Researcher: The target is S-adenosylmethionine decarboxylase proenzyme from Alphaproteobacteria: MNFLNKKNIIQNIEEYDLKDFKKNDYWGMHLIVDMENCKKRLIQDKDNIYNFSKNLVATIEMKPFGEPIIEYFATDNPKAAGFSLIQLIETSNISAHFADNSQSVFLDVFSCKSFIPKKVVEVAKNYFMPKKTTSKIILRGVE

The starting design is an 89-residue minibinder: NEDVDDLAHMANNTVFAAELLYGAKYPATKKVKKLLKKLIKVIAKDYKPELFDEYEDFLQAVFNAVIASEEGLKEAVEAVKEYIAELQQ

Here is the predicted structure of the unmutated complex.
């Protein structure tokens, strides 16, 4: 029984060092960022989400593959209603969902090229102004 | 005024991007920060709702320039300076 003793899951991004990514020869890095109590006007502003995508890609030194796709999902499920973002990058992708009613952001950054997770969180906080942020890293491609 | 708040947020995003990409102490970053703050004050002092799209388009162009390159940041400094002068005439 492994009591969450996996080296490939980093619960505290402040403890992660990029040299560990290279040292262990992981295929890719997946950063998961959850944000709560964001400003509703900012998560409902398509142009704000567009500029977030552009700033993030530049900040983590990635090359975008095409324009960001940003769509509003108006559903009968008020819990899920909000924008979704997909930005392809040459080394994989960025995706997020912006939930109106809970004022939440669920952000995923996945790349085979390493990036600084703290910079992702800093950009996300600037654009959406959450009261609470949690994050973790999943290193991909190793047992 | 929600319009002015939206414009101020766009300006702040540009300043944040410049600080993160080129450094907070880089001279062009300092200049664009001061100029964008001044621009928002000029707009807010005599806000004209019919010009909102023009303000937004300008701020978007400044953001795009800053994101694109260090040279784009320098061009943005000059553009903001000129736009302030135009608005104050």
């Amino acid at each position: 029984m492994n009591f969450l003793n996996k080296k490939n899951i980093i619960q505290n991004i402040e403890e992660y060092d990029l040299k560990d990514f290279k040292k262990n020869d992981y295929w890719g890095m997946h950063l998961i960022v959850d944000m709560e109590n964001c400003k509703k006007r900012l998560i409902q502003d398509k142009d704000n989400i567009y500029n977030f995508s552009k700033n993030l890609v530049a900040t983590i030194e990635m090359k975008p593959f095409g324009e960001p796709i940003i769509e509003y999902f108006a559903t009968d499920n008020p819990k899920a209603a909000g924008f979704s973002l997909i930005q392809l990058i040459e080394t994989s992708n960025i995706s997020a969902h912006f939930a109106d009613n809970s004022q939440s952001v669920f952000l995923d950054v996945f790349s085979c090229k390493s990036f600084i997770p703290k910079k992702v969180v800093e950009v996300a906080k600037n654009y959406f102004m959450p009261k609470k942020t949690t994050s973790k890293i999943i290193l991909r491609g190793v047992e | 005024n929600e319009d002015v708040d939206d414009l101020a947020h766009m300006a702040n995003n540009t300043v944040f991007a410049a600080e993160l990409l080129y450094g907070a102490k880089y001279p062009a970053t300092k200049k664009v920060k001061k100029l964008l703050k001044k621009l928002i004050k000029v707009i807010a002092k005599d806000y004209k709702p019919e010009l909102f799209d023009e303000y937004e388009d300008f701020l978007q162009a400044v953001f795009n320039a800053v994101i694109a390159s260090e040279e784009g940041l320098k061009e943005a400094v000059e553009a903001v300076k000129e736009y302030i002068a135009e608005l104050q005439q």

How does it sit?

Modeller: All structures and binding changes here are computed, not measured, with outcomes reflecting how a structure predictor rates each variant's interface. Along binder helix 1, Glu2 touches target Arg41, and Asp6 forms a salt bridge with it. His9 and Asn13 hydrogen-bond to target Asn48, while Phe16 rests against target Val123 and Asn126, Leu20 against Thr59, and Leu21 against Ala58. From helix 3, Gln60 and Phe63 meet target Asn51, and Ile67 meets Asn55. Each step mutates the best binder so far, the template.

Researcher: What about phenylalanine in place of Glu2 and methionine in place of Leu20?

Modeller: The pair scores above the start and becomes the template. Phe2 still touches target Arg41, while the longer, flexible Met20 keeps target Thr59 and also reaches Lys119. That reach may help, though neither mutation is tested alone.

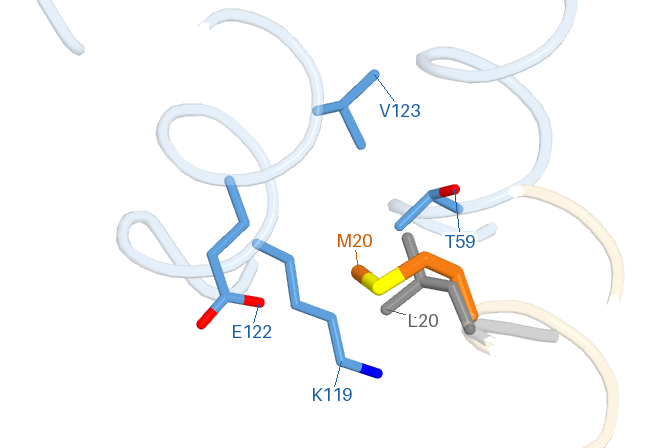
Methionine (orange) in place of Leu20 (gray), with target Thr59, Lys119, Glu122 and Val123 in blue. Only one of the repeated predictions is pictured each time, with dashes for its possible hydrogen bonds; the text follows the consensus of the predictions, so the two can differ.

Researcher: And leucine in place of Phe2, tyrosine in place of Phe16, phenylalanine in place of Leu21 and valine in place of Phe63?

Modeller: That variant is predicted to bind far worse. The old side chains touch target residues including Arg41, Val123, Ala58 and Asn51, respectively. The variant has no reliable placement, so the cause stays open.

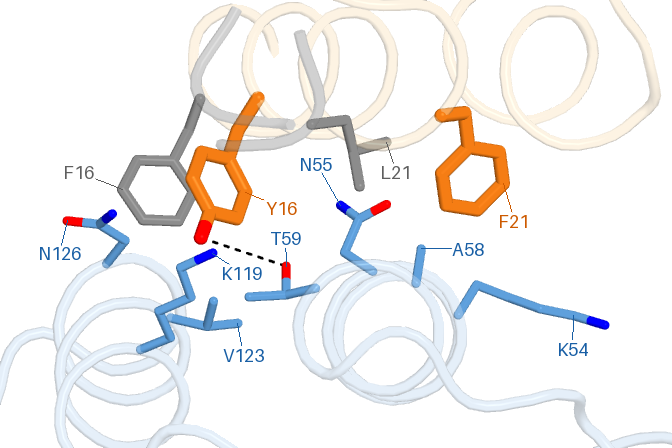
Tyrosine in place of Phe16 and phenylalanine in place of Leu21, with target Ala58, Val123 and Asn126.

Researcher: What does asparagine in place of Phe16 do?

Modeller: It is predicted to impair binding. The ring lies against target Glu122, Val123 and Asn126, and with the small polar replacement the binder's position becomes uncertain.

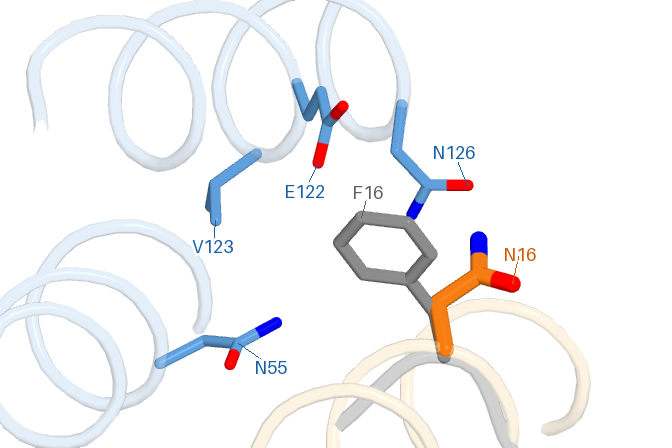
Asparagine in place of Phe16, overlaid on the template's pose, with target Glu122, Val123 and Asn126.

Researcher: Suppose asparagine in place of Phe16 comes with histidine in place of Met10, glutamine in place of Glu19 and aspartate in place of Ala61?

Modeller: Together they are predicted to improve binding, and all four enter the template. Asn16 keeps only target Asn126, but Met20 now reaches target Glu122 and Val123, perhaps compensating for the lost ring. His10 grazes target Asn51, while positions 19 and 61 make no lasting contact before or after. No single mutation can take the credit.

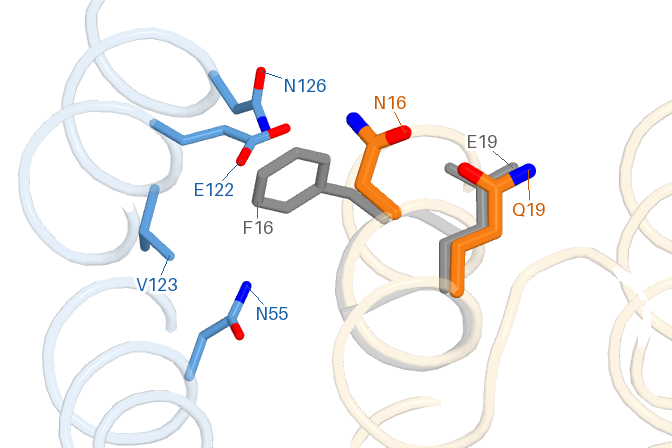
Asparagine in place of Phe16 and glutamine in place of Glu19, with target Glu122, Val123 and Asn126.

Researcher: How does valine in place of Thr29 fare?

Modeller: It scores far below the template. Neither side chain at this helix 2 position touches the target, yet Phe2 loses target Arg41 and Ile67 loses Asn55, suggesting an indirect effect.

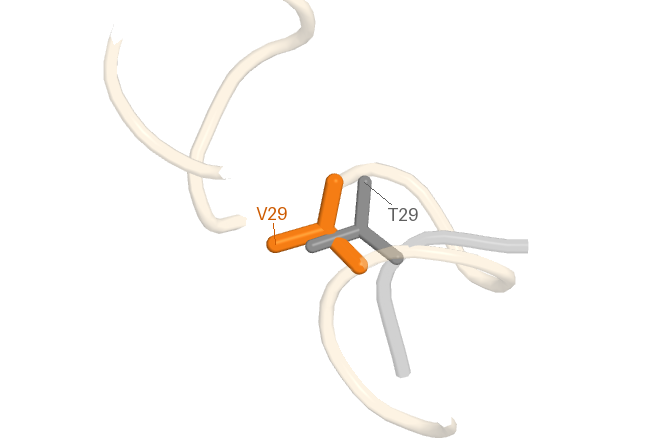
Valine in place of Thr29.

Researcher: What about aspartate in place of Lys25 with glutamate in place of Gln88?

Modeller: This step is predicted to be very harmful, and the binder sits differently. Both mutations make it more negative, but these loop and helix 4 positions have no target contacts to explain the result.

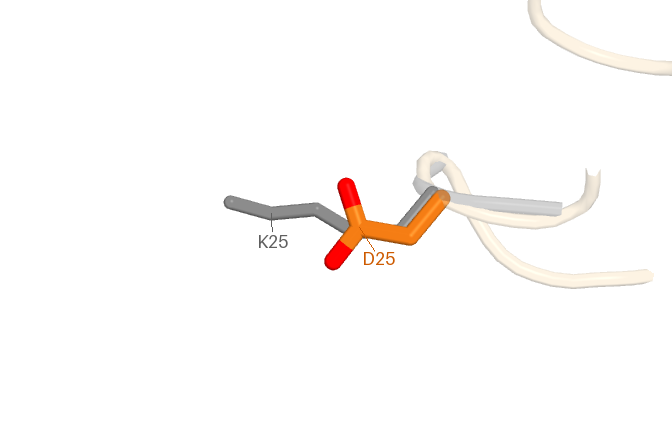
Aspartate in place of Lys25, with the old binder overlaid on the new pose.

Researcher: And leucine in place of Val80?

Modeller: Predicted binding is far worse. Val80, in helix 4, lies off the interface, and the variant cannot be placed with confidence. The larger side chain might disturb the binder's own packing.

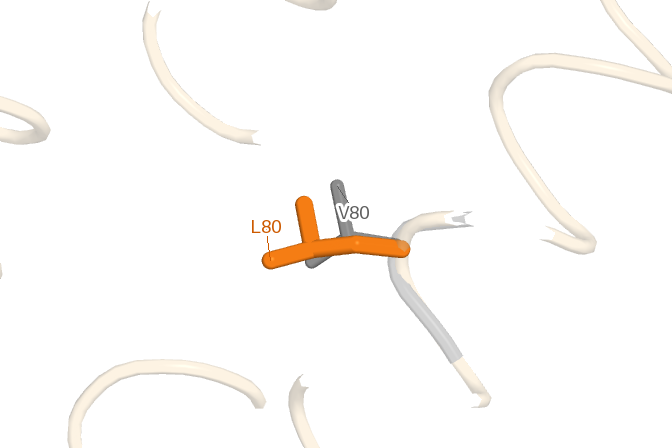
Leucine in place of Val80, overlaid on the template's pose.

Researcher: What happens with aspartate in place of Asn64?

Modeller: It scores far above the template and is carried forward. This helix 3 position gains a negative charge but has no steady target contact in either form. Binder Asn13 gains contact with target Asn126, which hardly explains so large a change.

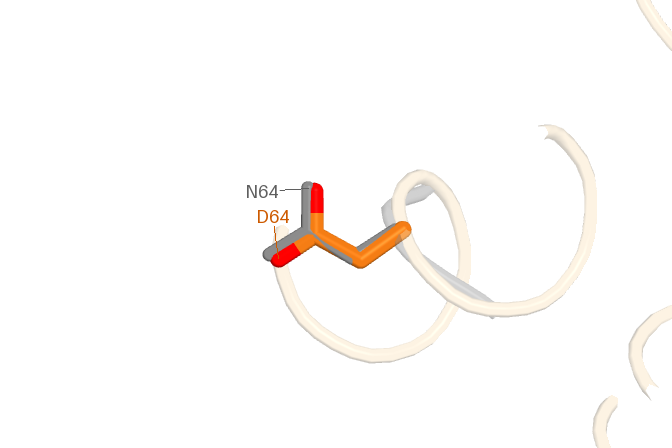
Aspartate in place of Asn64.

Researcher: How about glutamine in place of Asn13 and tyrosine in place of Ala17?

Modeller: They are predicted to impair binding severely. Asn13 nestles against target Asn126 and Tyr127, and Ala17 just brushes Asn55. Larger side chains may not fit there, although no dependable pose shows this.

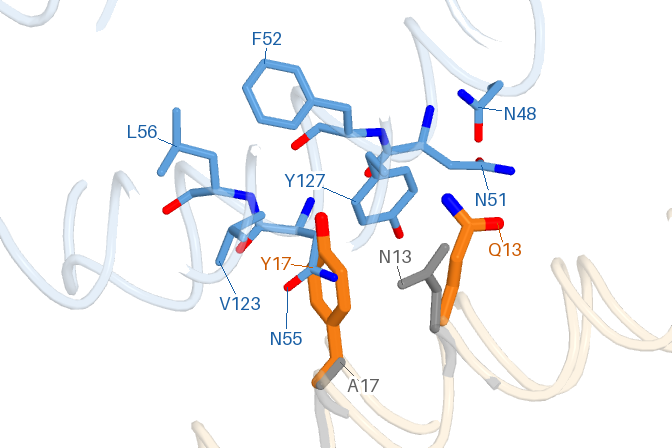
Glutamine in place of Asn13 and tyrosine in place of Ala17, overlaid on the template's pose, with target Asn55 and Tyr127.

Researcher: Take leucine in place of Phe2, tyrosine in place of Met20, isoleucine in place of Gln60 and serine in place of Ile67.

Modeller: That set scores far below the template, with its placement unresolved. Isoleucine cannot keep Gln60's hydrogen bond to target Asn51, serine offers target Asn55 and Ala58 less surface, and tyrosine may fit Met20's site poorly. Any of these could contribute.

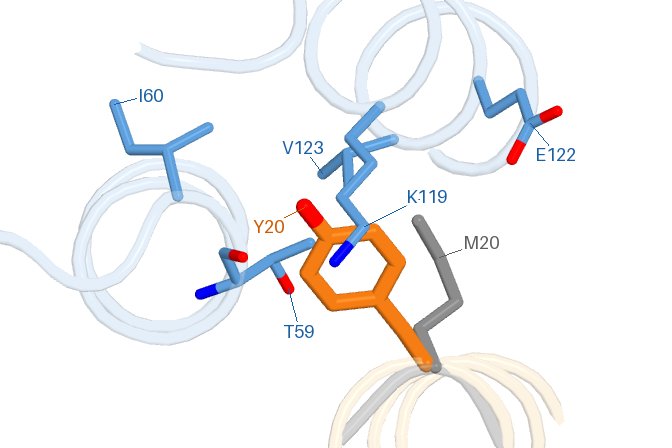
Tyrosine in place of Met20, overlaid on the template's pose, with target Thr59, Lys119, Glu122 and Val123.

Researcher: What about glutamate in place of Gln88 by itself?

Modeller: It is predicted to be very harmful, though the position stays off the interface. Binder Asn13 loses target Asn126 and Phe63 loses Asn55, while binder Asn1 and Asn16 gain contacts. These exchanges give no clear explanation.

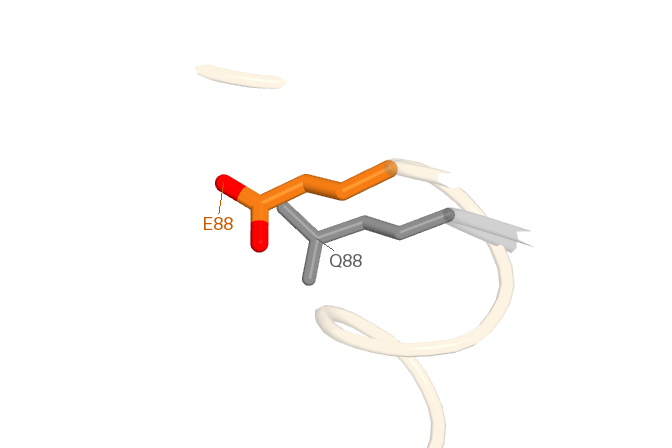
Glutamate in place of Gln88.

Researcher: And asparagine in place of Tyr26 with isoleucine in place of Val32?

Modeller: The pair is predicted to be harmless, scoring about level, so the template stays. Neither the loop position nor the helix 2 position meets the target. Target Arg41 trades its contact with binder Phe2 for a hydrogen bond to the backbone of binder Asn1.

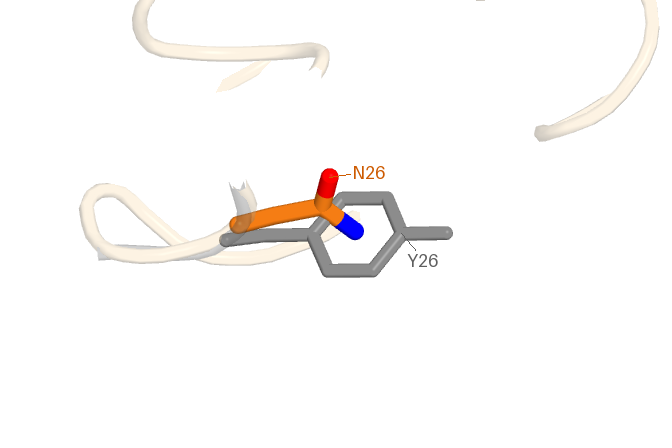
Asparagine in place of Tyr26.

Researcher: What of histidine in place of Phe2, arginine in place of Asp6, leucine in place of Met20 and phenylalanine in place of Leu21?

Modeller: The variant is predicted to bind far worse and has no trustworthy pose. Arg6 would put a like charge where Asp6 pairs with target Arg41, and the side chains meeting target Thr59 and Ala58 also change. Their effects cannot be separated.

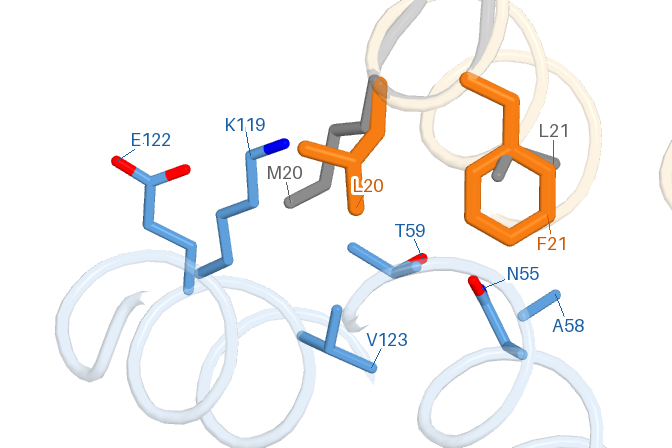
Leucine in place of Met20 and phenylalanine in place of Leu21, overlaid on the template's pose, with target Ala58, Thr59 and Val123.

Researcher: How does lysine in place of Ala85 do?

Modeller: It scores far below the template. This helix 4 position stays clear of the target. New hydrogen bonds appear along helix 1, but Asn13 again loses target Asn126 and Phe63 loses Asn55, so that packing may matter more.

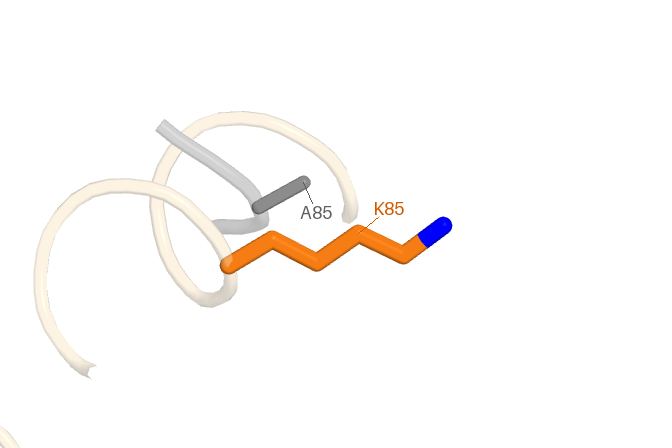
Lysine in place of Ala85.

Researcher: Consider aspartate in place of Phe2, lysine in place of Gln19, and leucine in place of both Phe63 and Ile67.

Modeller: Predicted binding is about the same, and the template is unchanged. Asp2 adds a salt bridge to target Arg41, while Lys19 makes no steady contact. Leu63 keeps target Asn51 but gives up Lys54 and Asn55, both of which Leu67 touches. Elsewhere, hydrogen bonds form, but Leu21 loses target Ala58 and Asp6 nears the like-charged target Asp45. Gains and losses may cancel.

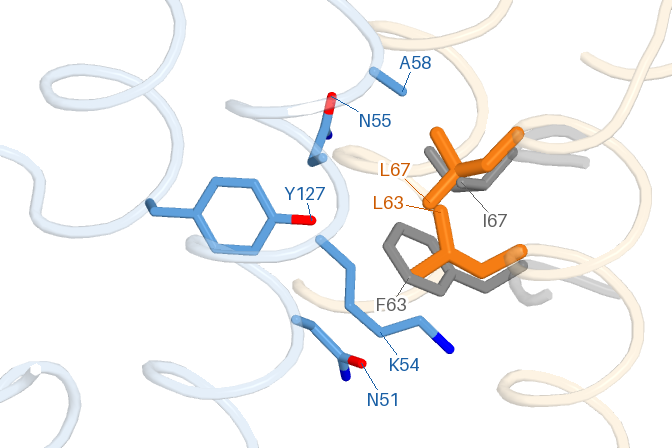
Leucine in place of Phe63 and Ile67, with target Asn51, Lys54, Asn55 and Ala58.

Researcher: What does glutamine in place of Leu21 do?

Modeller: It is predicted to impair binding greatly. Gln21 still touches target Ala58, but a polar amide probably suits that methyl group less well than leucine does. Binder Ile67 also slips from target Asn55 to Lys54.

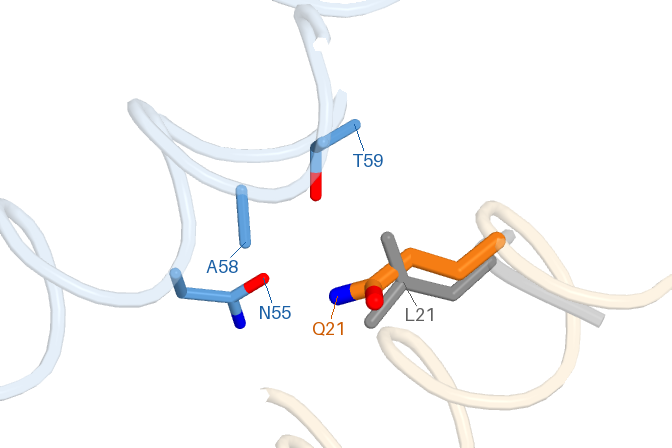
Glutamine in place of Leu21, with target Asn55, Ala58 and Thr59.

Researcher: And isoleucine in place of Phe2, proline in place of Ala17, lysine in place of Leu21 and leucine in place of Phe63?

Modeller: This combination scores far below the template, and where it sits is uncertain. Proline could distort helix 1, and lysine brings charge where Leu21 meets target Ala58, but neither is isolated here.

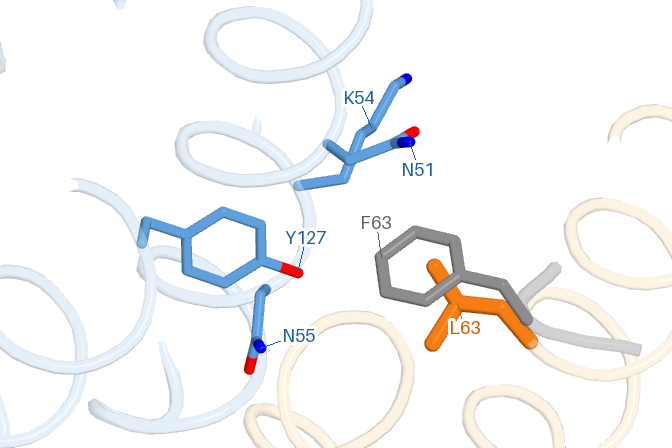
Leucine in place of Phe63, overlaid on the template's pose, with target Asn51, Lys54 and Asn55.

Researcher: What about tyrosine in place of Phe2 with valine in place of Ala17?

Modeller: They are predicted to be very harmful. Position 2 loses target Arg41, and position 17 its light touch on Asn55. The binder shifts, with Met20 leaving target Lys119 and Ile67 leaving Asn55. Every variant replacing Ala17 fares badly, suggesting little room there, though each carries other mutations.

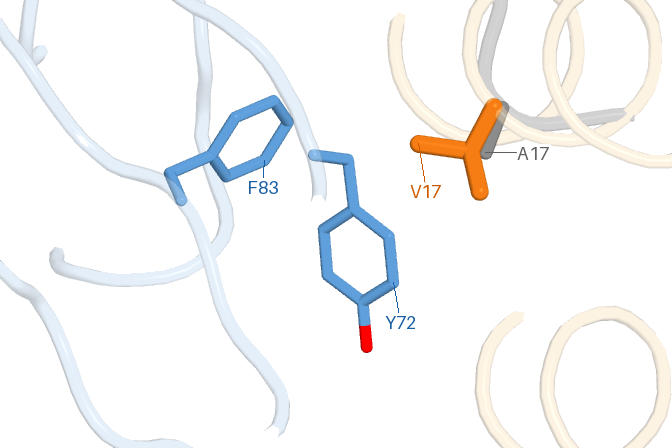
Valine in place of Ala17, with the old binder overlaid on the new pose and target Tyr72 and Phe83 drawn.

Researcher: Which design comes out best overall?

Modeller: The template completed by aspartate in place of Asn64, which is predicted to bind far better than the start. It also carries Phe2, His10, Asn16, Gln19, Met20 and Asp61: NFDVDDLAHHANNTVNAAQMLYGAKYPATKKVKKLLKKLIKVIAKDYKPELFDEYEDFLQDVFDAVIASEEGLKEAVEAVKEYIAELQQ

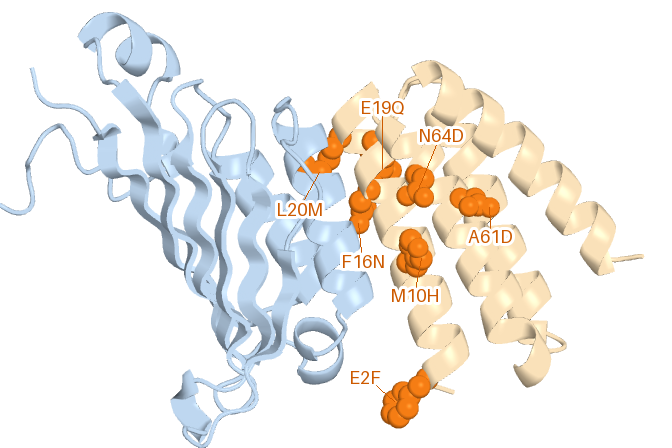
The final complex, with the target pale blue, the binder pale orange and side chains that differ from the start as orange spheres.

Researcher: So what does this target want from a binder?

Modeller: The predictions favor two helices combining nonpolar packing with a few polar partners. On helix 1, that means a flexible, nonpolar Met20 against target Thr59, Lys119, Glu122 and Val123, a nonpolar Leu21 against Ala58, and probably a small residue at 17. Acidic Asp6 pairs with target Arg41, which Phe2 also touches, though aspartate at 2 is tolerated in one combination. His9 hydrogen-bonds to target Asn48, and compact Asn13 fits against Asn126 and Tyr127. On helix 3, they favor Gln60 hydrogen-bonding to target Asn51, sizeable nonpolar residues at 63 and 67 along target Asn51 to Ala58, and aspartate at 64, for reasons the contacts leave unclear.

They disfavor a polar residue at 21 and, less certainly, bulk at 13 or 17 and positive charge at 6. Positions off the interface also need care, since single mutations at 29, 80, 85 and 88 are each predicted to weaken binding greatly.